Client: The target is a BolA family transcriptional regulator from Alphaproteobacteria: MYYNAKYILLQNIIHIMITLLAIETALRALNPTVLKVEDHSYKHANHYKGGDIGVTHIKISIRSDNFSTLTKIQIHQKIYQTLGDILKKGLHAIQIDVL

The starting nanobody, numbered sequentially along its chain: QVQLVESGGGLVQAGGSLRLSCAASGSTSSIDNYGWYRQAPGKQRDFLAVILRDGDAGYADSVKGRFTISRDNAKNTAYLQMNSLKVEDTAVYYCAANLRRSAARLYWGQGTQVTVSS

The predicted pose of the binder on its target:
């Protein structure tokens, strides 16, 4: 199969946008009043071996009434649980900012 | 901050055409790519199309050949031309955008309903 640089770039962007959608969709299960998901992968591209492409580093900023009785550790655990299998798709790091 | 507002949805007969618009406001000079997505009742939100700053576009297989994404950077607006509409195209259609380099984030519109009747 023949590839050119534009086709590969376009496929990477499609993958990134689909991955960010999947993350946001999963986190909506926590009924957030504020949800921001930021792709920070570009800040860390030089720090990894191999061909990791797509979304590898994210920052989640989230506020939910569902957190009012939870500790910060419990909130982090709930977020990791909610993301589930998405974590296996190349995410190396998640920064969580509970608002 | 960027805000996205979709318009142009409505009721259309199968085989018909509809053009959606996505008007961006706020820090629009930072917008890199626009995307169109849809969500049918009881289903997950699905990717349809993306357009890059230079006008290159990509499409999901389900809409390739029927839908065309375009953008007008002077108007900070993206478009989705939908031709040969089918009943299964009935959904809420969402515009999305990401910003250049500094901190990628998806911005979403509120959606516009498209209903295709047989």
């Amino acid at each position: 199969m023949y590839y050119n640089a534009k086709y590969i770039l376009l496929q990477n962007i499609i993958h990134i946008m689909i991955t960010l959608l999947a993350i946001e969709t999963a986190l909506r299960a926590l009924n957030p009043t504020v949800l921001k998901v930021e792709d920070h992968s570009y800040k860390h591209a030089n720090h990894y071996k191999g061909g990791d492409i797509g979304v590898t580093h994210i920052k989640i900023s989230i506020r939910s009434d569902n957190f009012s009785t939870l500790t910060k550790i419990q909130i982090h655990q709930k977020i990791y649980q909610t993301l589930g299998d998405i974590l296996k798709k190349g995410l190396h790091a998640i920064q969580i900012d509970v608002l | 901050q960027v805000q996205l507002v979709e318009s142009g949805g409505g009721l259309v007969q199968a085989g018909g055409s509809l053009r959606l618009s996505c008007a961006a406001s706020g820090s629009t000079s930072s917008i890199d790519n626009y995307g169109w997505y849809r969500q049918a009742p009881g289903k997950q939100r699905d990717f349809l199309a993306v357009i890059l700053r230079d006008g290159d576009a990509g499409y999901a297989d389900s809409v390739k050949g029927r839908f065309t994404i375009s953008r007008d950077n002077a108007k900070n607006t993206a478009y989705l031309q939908m031709n040969s509409l089918k009943v299964e195209d009935t959904a809420v259609y969402y515009c999305a955008a990401n910003l250049r380099r500094s901190a990628a984030r998806l911005y979403w519109g509120q959606g516009t309903q498209v209903t295709v009747s047989s």

Consultant: All structures and binding changes here come from a model's assessment of each variant's interface, not from measurements.

Client: The first step is L52F/A57G/L106I on the binder. In CDR2, L52 packs against target L10 and I13 while A57 grazes L10; in CDR3, L106 rests on target M17 and L20. Is the variant predicted to be less sticky?

Consultant: Yes, less sticky, and the model cannot place it reliably. Both leucines meet a hydrophobic helix face, where a ring or differently branched chain may fit poorly, but no single substitution can be blamed.

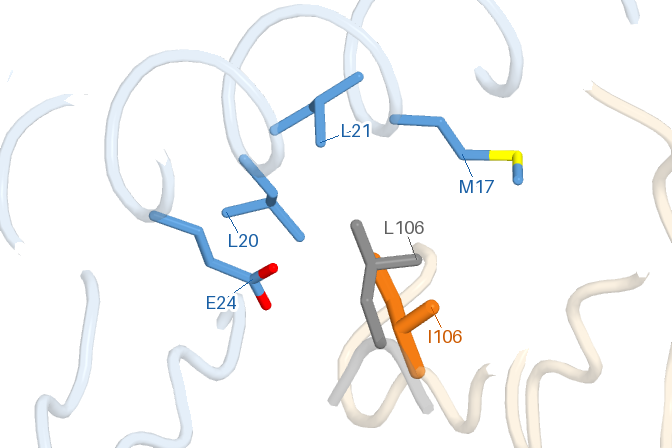
L106I beside target M17, L20, L21 and E24, with the old side chain gray, the new one orange and target residues blue. Throughout, dashed lines are the polar contacts of just the one model drawn; only those that persist from model to model count as bonds in the text.

Client: In N33F/R101D/L106F, CDR1's N33 brushes target I13, CDR3's R101 has a backbone hydrogen bond with target Y42, and L106 covers M17 and L20. Does this raise, lower or preserve predicted binding?

Consultant: It roughly preserves it, so we keep the start. F33 packs against target I13 and M17, F106 retains the leucine's partners, and binder A104 gains contact with Y42. D101 makes no lasting contact, so gains and losses may cancel.

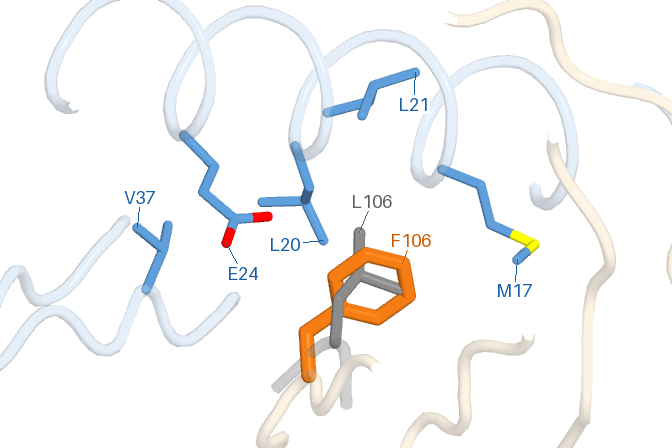
L106F near target M17, L20, L21, E24 and V37.

Client: Take V50A/R105T/L106V. CDR2's V50 contacts target I14 and M17, L106 contacts M17 and L20, and CDR3's R105 lies against target K36 and E38. Is this expected to undermine the best design so far?

Consultant: Yes, it undermines predicted binding, leaving no dependable pose. All three side chains shrink, which may leave gaps that outweigh any relief of the repulsion between R105 and K36.

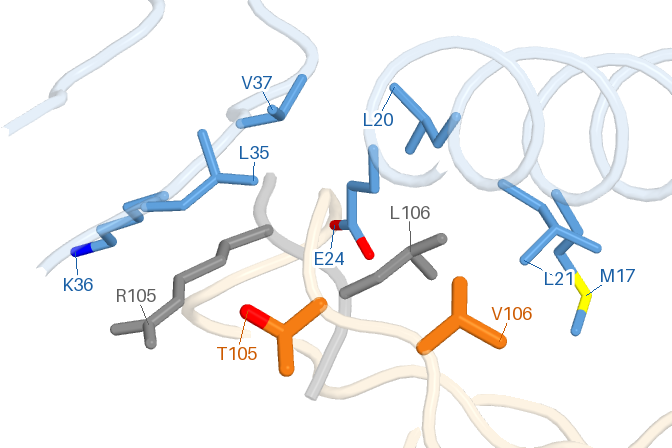
L106V/R105T near target M17, L20, K36 and V37.

Client: With N33D alone, at that light touch on target I13, does the modelled binder lose stickiness?

Consultant: It does, and its placement becomes uncertain. Aspartate adds a negative charge without much change in size, but such a faint original contact doesn't explain the loss.

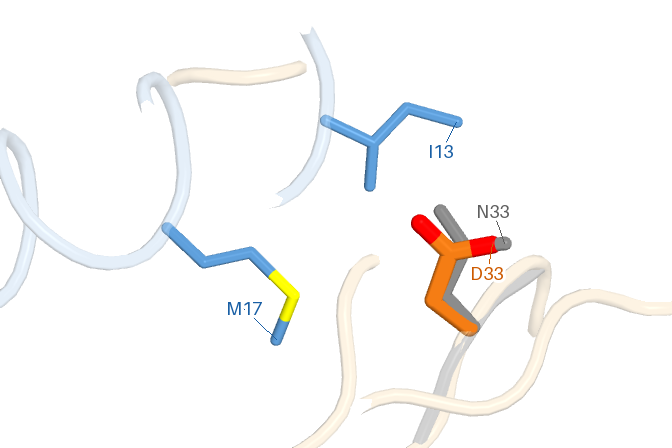
N33D laid onto the earlier pose, beside target I13 and M17.

Client: CDR2's G58 only skims target L10 and I14. Which way does G58M move predicted binding?

Consultant: It lowers it, with no trustworthy pose. A hydrophobic neighborhood might seem to invite methionine, but glycine may allow a close approach or backbone shape that a side chain disturbs.

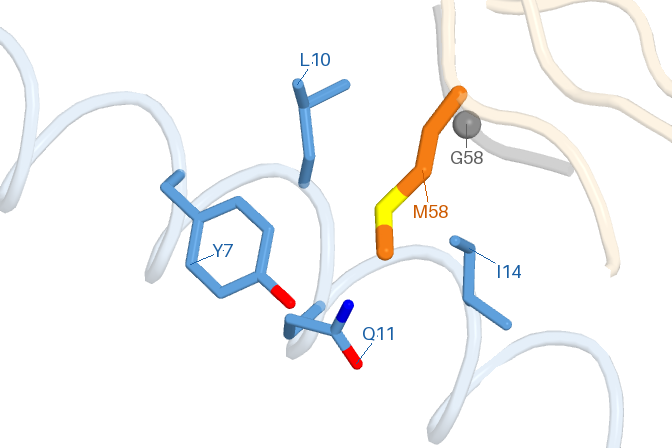
G58M near target Y7, L10, Q11 and I14.

Client: Consider D56Y/G58M/S102M. CDR2's D56 forms a salt bridge with target K6, G58 skims L10 and I14, and CDR3's S102 grazes target Y42. Does this undercut the modelled interface?

Consultant: Yes, and no reliable pose emerges. Tyrosine cannot supply the charge that pairs with K6, but G58M is unfavorable even alone, so the other substitutions can't be judged.

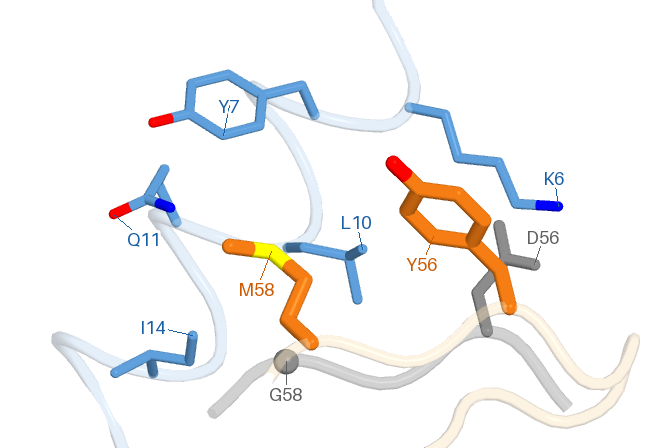
G58M/D56Y near target K6, Y7, L10, Q11 and I14.

Client: What about A57L/G58S/A103D? A57 and G58 lightly touch the target helix around L10, and CDR3's A103 has a backbone hydrogen bond with target Y42. Is the variant expected to be less sticky?

Consultant: Yes, less sticky, with its position unresolved. Larger residues may disturb CDR2, or D103 may be repelled by the target's nearby E38 and D39.

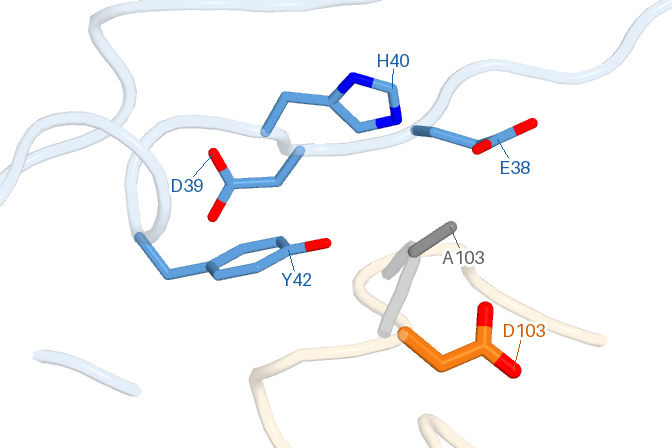
A103D near target E38, D39, H40 and Y42.

Client: In L52W/R101M/A104H, L52 packs against target L10 and I13, R101 hydrogen bonds with Y42, and CDR3's A104 pairs backbone to backbone with target D39. Does predicted binding rise, fall or hold?

Consultant: It falls, and the model finds no convincing arrangement. Tryptophan may be too bulky against the helix, or histidine may upset the pairing with the target's strand.

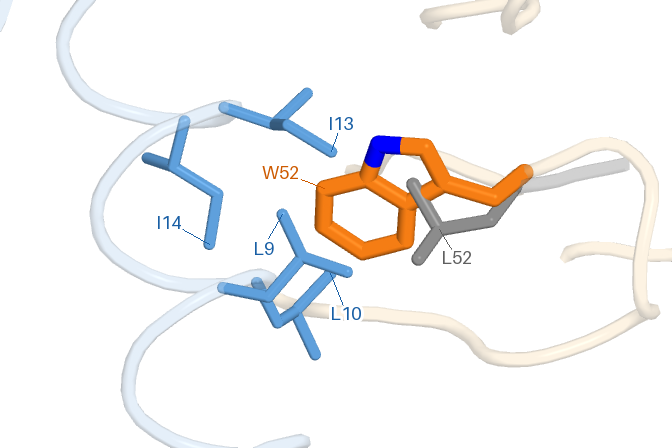
L52W laid onto the earlier pose, beside target L9, L10, I13 and I14.

Client: Now Y34W/G58L/R105K. CDR1's Y34 just reaches target M17, G58 skims L10 and I14, and R105 lies along K36 and E38. Does this erode the predicted binding of the best design so far?

Consultant: Yes, it erodes it, and the pose is uncertain. Lysine conserves the charge, so added bulk at binder position 34 or 58 is a plausible cause, though neither is isolated.

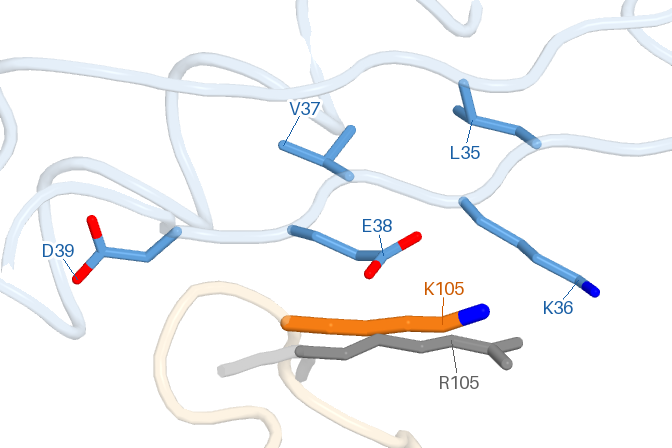
R105K laid onto the earlier pose, beside target residues L35 to D39.

Client: S102V replaces only the serine that grazes target Y42. Is the binder predicted to become less sticky?

Consultant: No, it becomes stickier in the model, and S102V is carried forward. V102 packs against Y42 and makes a backbone hydrogen bond with it, although the binder's framework Y37 loses its packing on target M17. Valine probably offers the aromatic ring a better nonpolar surface than serine does.

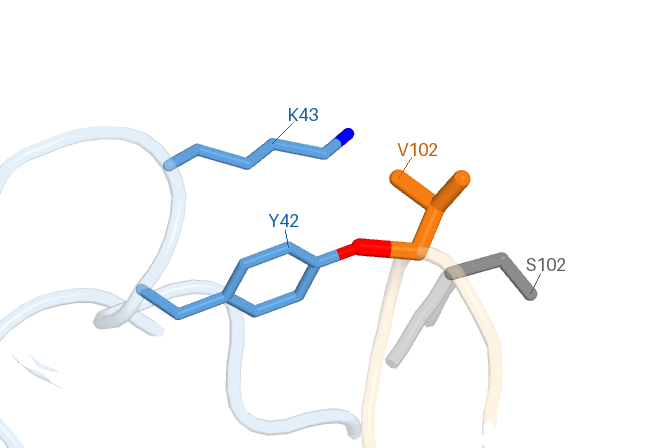
S102V beside target Y42 and K43.

Client: On that design, N33 packs against target I13, D56 forms a salt bridge with K6, and G58 skims L10. Does N33A/D56Q/G58K raise, lower or preserve modelled binding?

Consultant: It lowers it sharply, with no credible pose. Removing an acid and adding a lysine near the target's positive K6 may be costly, and alanine offers I13 less surface.

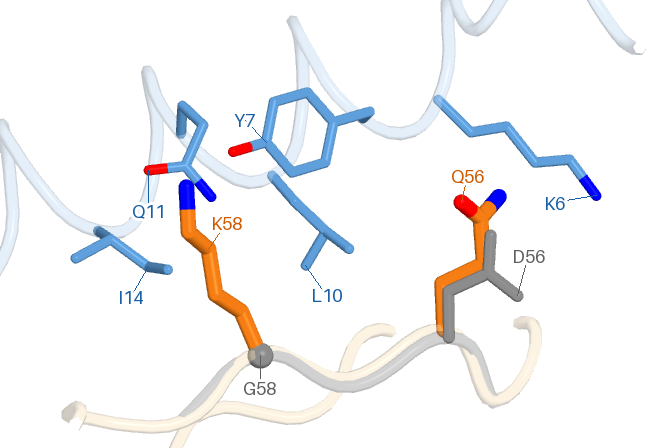
D56Q/G58K laid onto the earlier pose, near target K6, Y7, L10 and I14.

Client: With V102 present and N33 resting on target I13, does N33D by itself undermine the predicted interface?

Consultant: Yes, again without a dependable pose. Charge beside a hydrophobic residue could be a cost in this setting, but the contacts don't establish that.

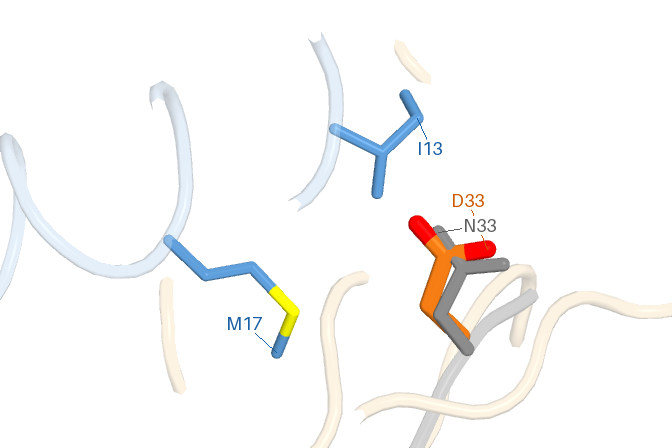
N33D near target I13 and M17.

Client: Next is A57E/R105E/L106I. A57 grazes target L10, R105 lies against K36 and E38, and L106 covers M17 and L20. Is less stickiness expected?

Consultant: Yes, much less, and the binder has no reliable placement. E105 might attract K36 but could equally repel E38. E57 also puts charge near a leucine, and isoleucine reshapes a hydrophobic contact, so the cause stays open.

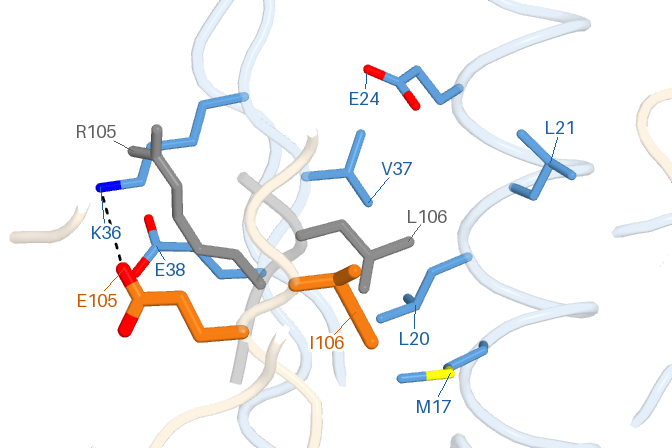
L106I/R105E near target M17, L20, K36 and E38.

Client: N98L/V102G/A103G lies wholly in CDR3. N98 has no lasting target contact, V102 packs and hydrogen bonds with target Y42, and A103 brushes E38, D39, H40 and Y42. Does predicted binding go up, go down or stay level?

Consultant: It goes up, and all three substitutions are kept. L98 lightly touches target I13, M17 and L20, G102 makes a backbone hydrogen bond with H40, and G103 brushes D39 and H40. Binder Y37 regains its packing on M17. The glycines may let the loop settle differently while leucine extends the hydrophobic surface, but the credit belongs to the set.

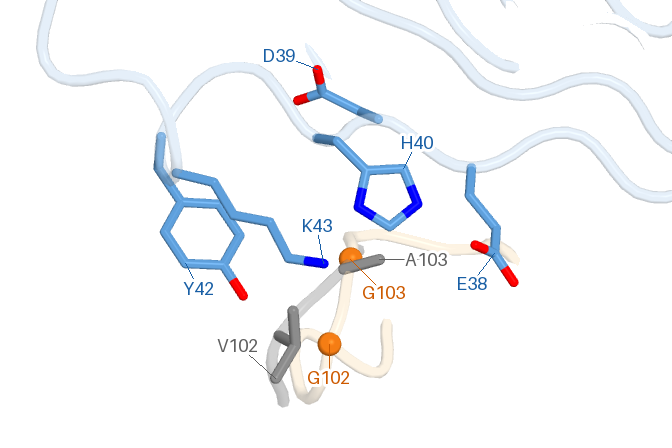
A103G/V102G near target E38, D39, H40, Y42 and K43.

Client: In L52I/D56E/G58I, L52 contacts target L10 and I13, D56 packs and forms a salt bridge with K6, and G58 skims L10. Does this compromise the best design so far in the model?

Consultant: Yes, predicted binding weakens. I58 packs against target Y7, L10 and I14, while binder G103 gains a backbone hydrogen bond with Y42 and A104 packs against D39. However, I52 loses I13, E56 touches K6 without the salt bridge, and binder Y37 loses a hydrogen bond to M17's backbone. The lost interactions apparently matter more than the new ones.

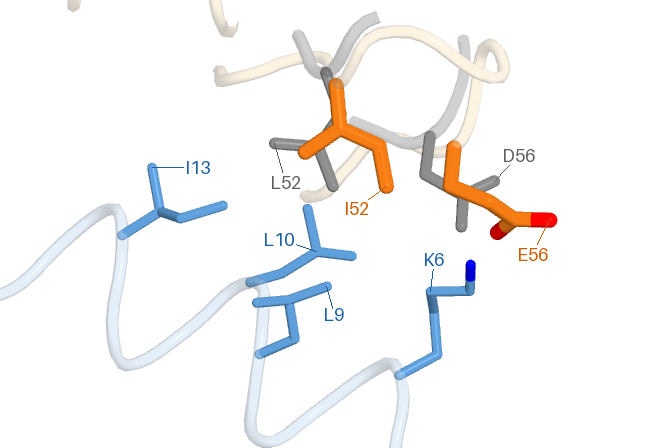
L52I/D56E beside target K6, L9, L10 and I13.

Client: Take N33D/L52M/A57S, where N33 rests on target I13, L52 on L10 and I13, and A57 grazes L10. Is this variant predicted to be less sticky?

Consultant: No, stickier, and it becomes the best design so far. M52 reaches target L9 as well as L10 and I13, D33 keeps I13, and S57 still grazes L10. Framework F47 adds contact with target M17. Flexible methionine may follow the helix better, though it isn't tested alone. N33D is unfavorable by itself in earlier designs, so either its effect depends on context or its companions outweigh it.

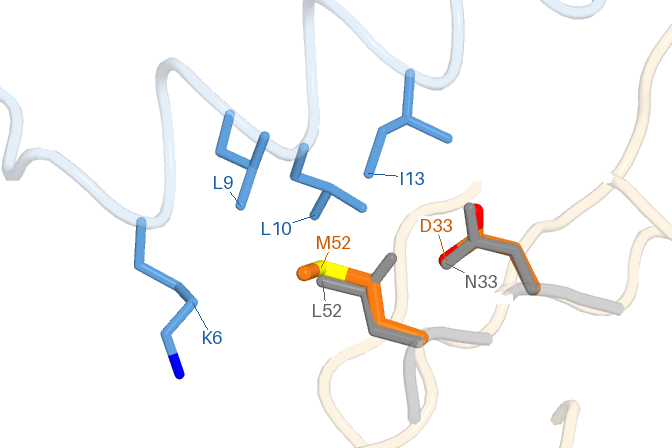
L52M/N33D beside target K6, L9, L10 and I13.

Client: In D33W/D54W/R105G, D33 contacts target I13, CDR2's D54 forms a salt bridge with K6, and R105 lies along K36 and E38. Is modelled binding raised, lowered or preserved?

Consultant: It is roughly preserved, but in a different pose, and the variant isn't adopted. W33 packs against target A22, T25 and A26, W54 against T82, and G105 has no lasting contact. The tryptophans seem to favor another surface, so this doesn't show that the original contacts are dispensable.

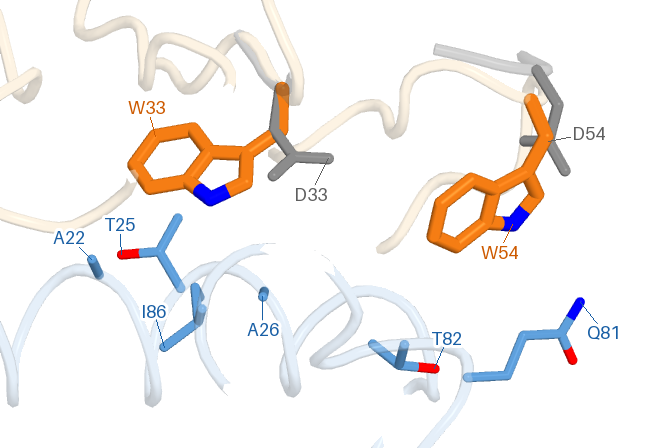
D33W/D54W near target A22, T25, A26 and T82, with the old binder laid onto the new pose.

Client: Which design is best overall?

Consultant: The one carrying N33D/L52M/A57S/N98L/S102G/A103G relative to the start, with far better predicted binding and a confidently modelled interface: QVQLVESGGGLVQAGGSLRLSCAASGSTSSIDDYGWYRQAPGKQRDFLAVIMRDGDSGYADSVKGRFTISRDNAKNTAYLQMNSLKVEDTAVYYCAALLRRGGARLYWGQGTQVTVSS

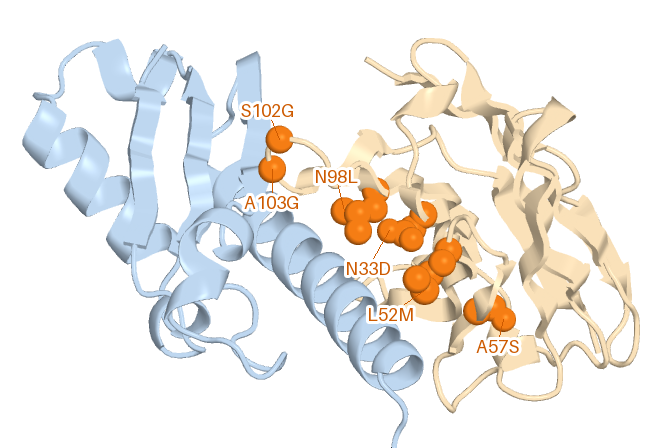
The final complex, with the target pale blue, the binder pale orange and side chains that differ from the start as orange spheres.

Client: What does this target want from a binder?

Consultant: The predictions favor hydrophobic coverage of its helical face from L9 to L21. Binder M52 covers target L9, L10 and I13, while F47 and V50 meet I14 and M17. Binder L98 contacts target I16 and M17, L106 contacts M17 and L20, and framework Y37, R45 and W108 meet L21.

Polar contacts frame that patch. Binder D54 and D56 form salt bridges with target K6, Y37 hydrogen bonds to M17's backbone and W108 to E24, and A104 pairs backbones with target D39. Glycines at binder positions 102 and 103 suit this loop, at least alongside L98.

The predictions favor keeping binder G58, since every variant replacing it fares worse, although only methionine is tested alone. With less certainty, because these come from combinations, they argue against rings or isoleucine at 52, isoleucine or valine at 106, and replacing D56. Aspartate at 33 appears in a favored design only together with M52 and S57, so avoid adding it by itself.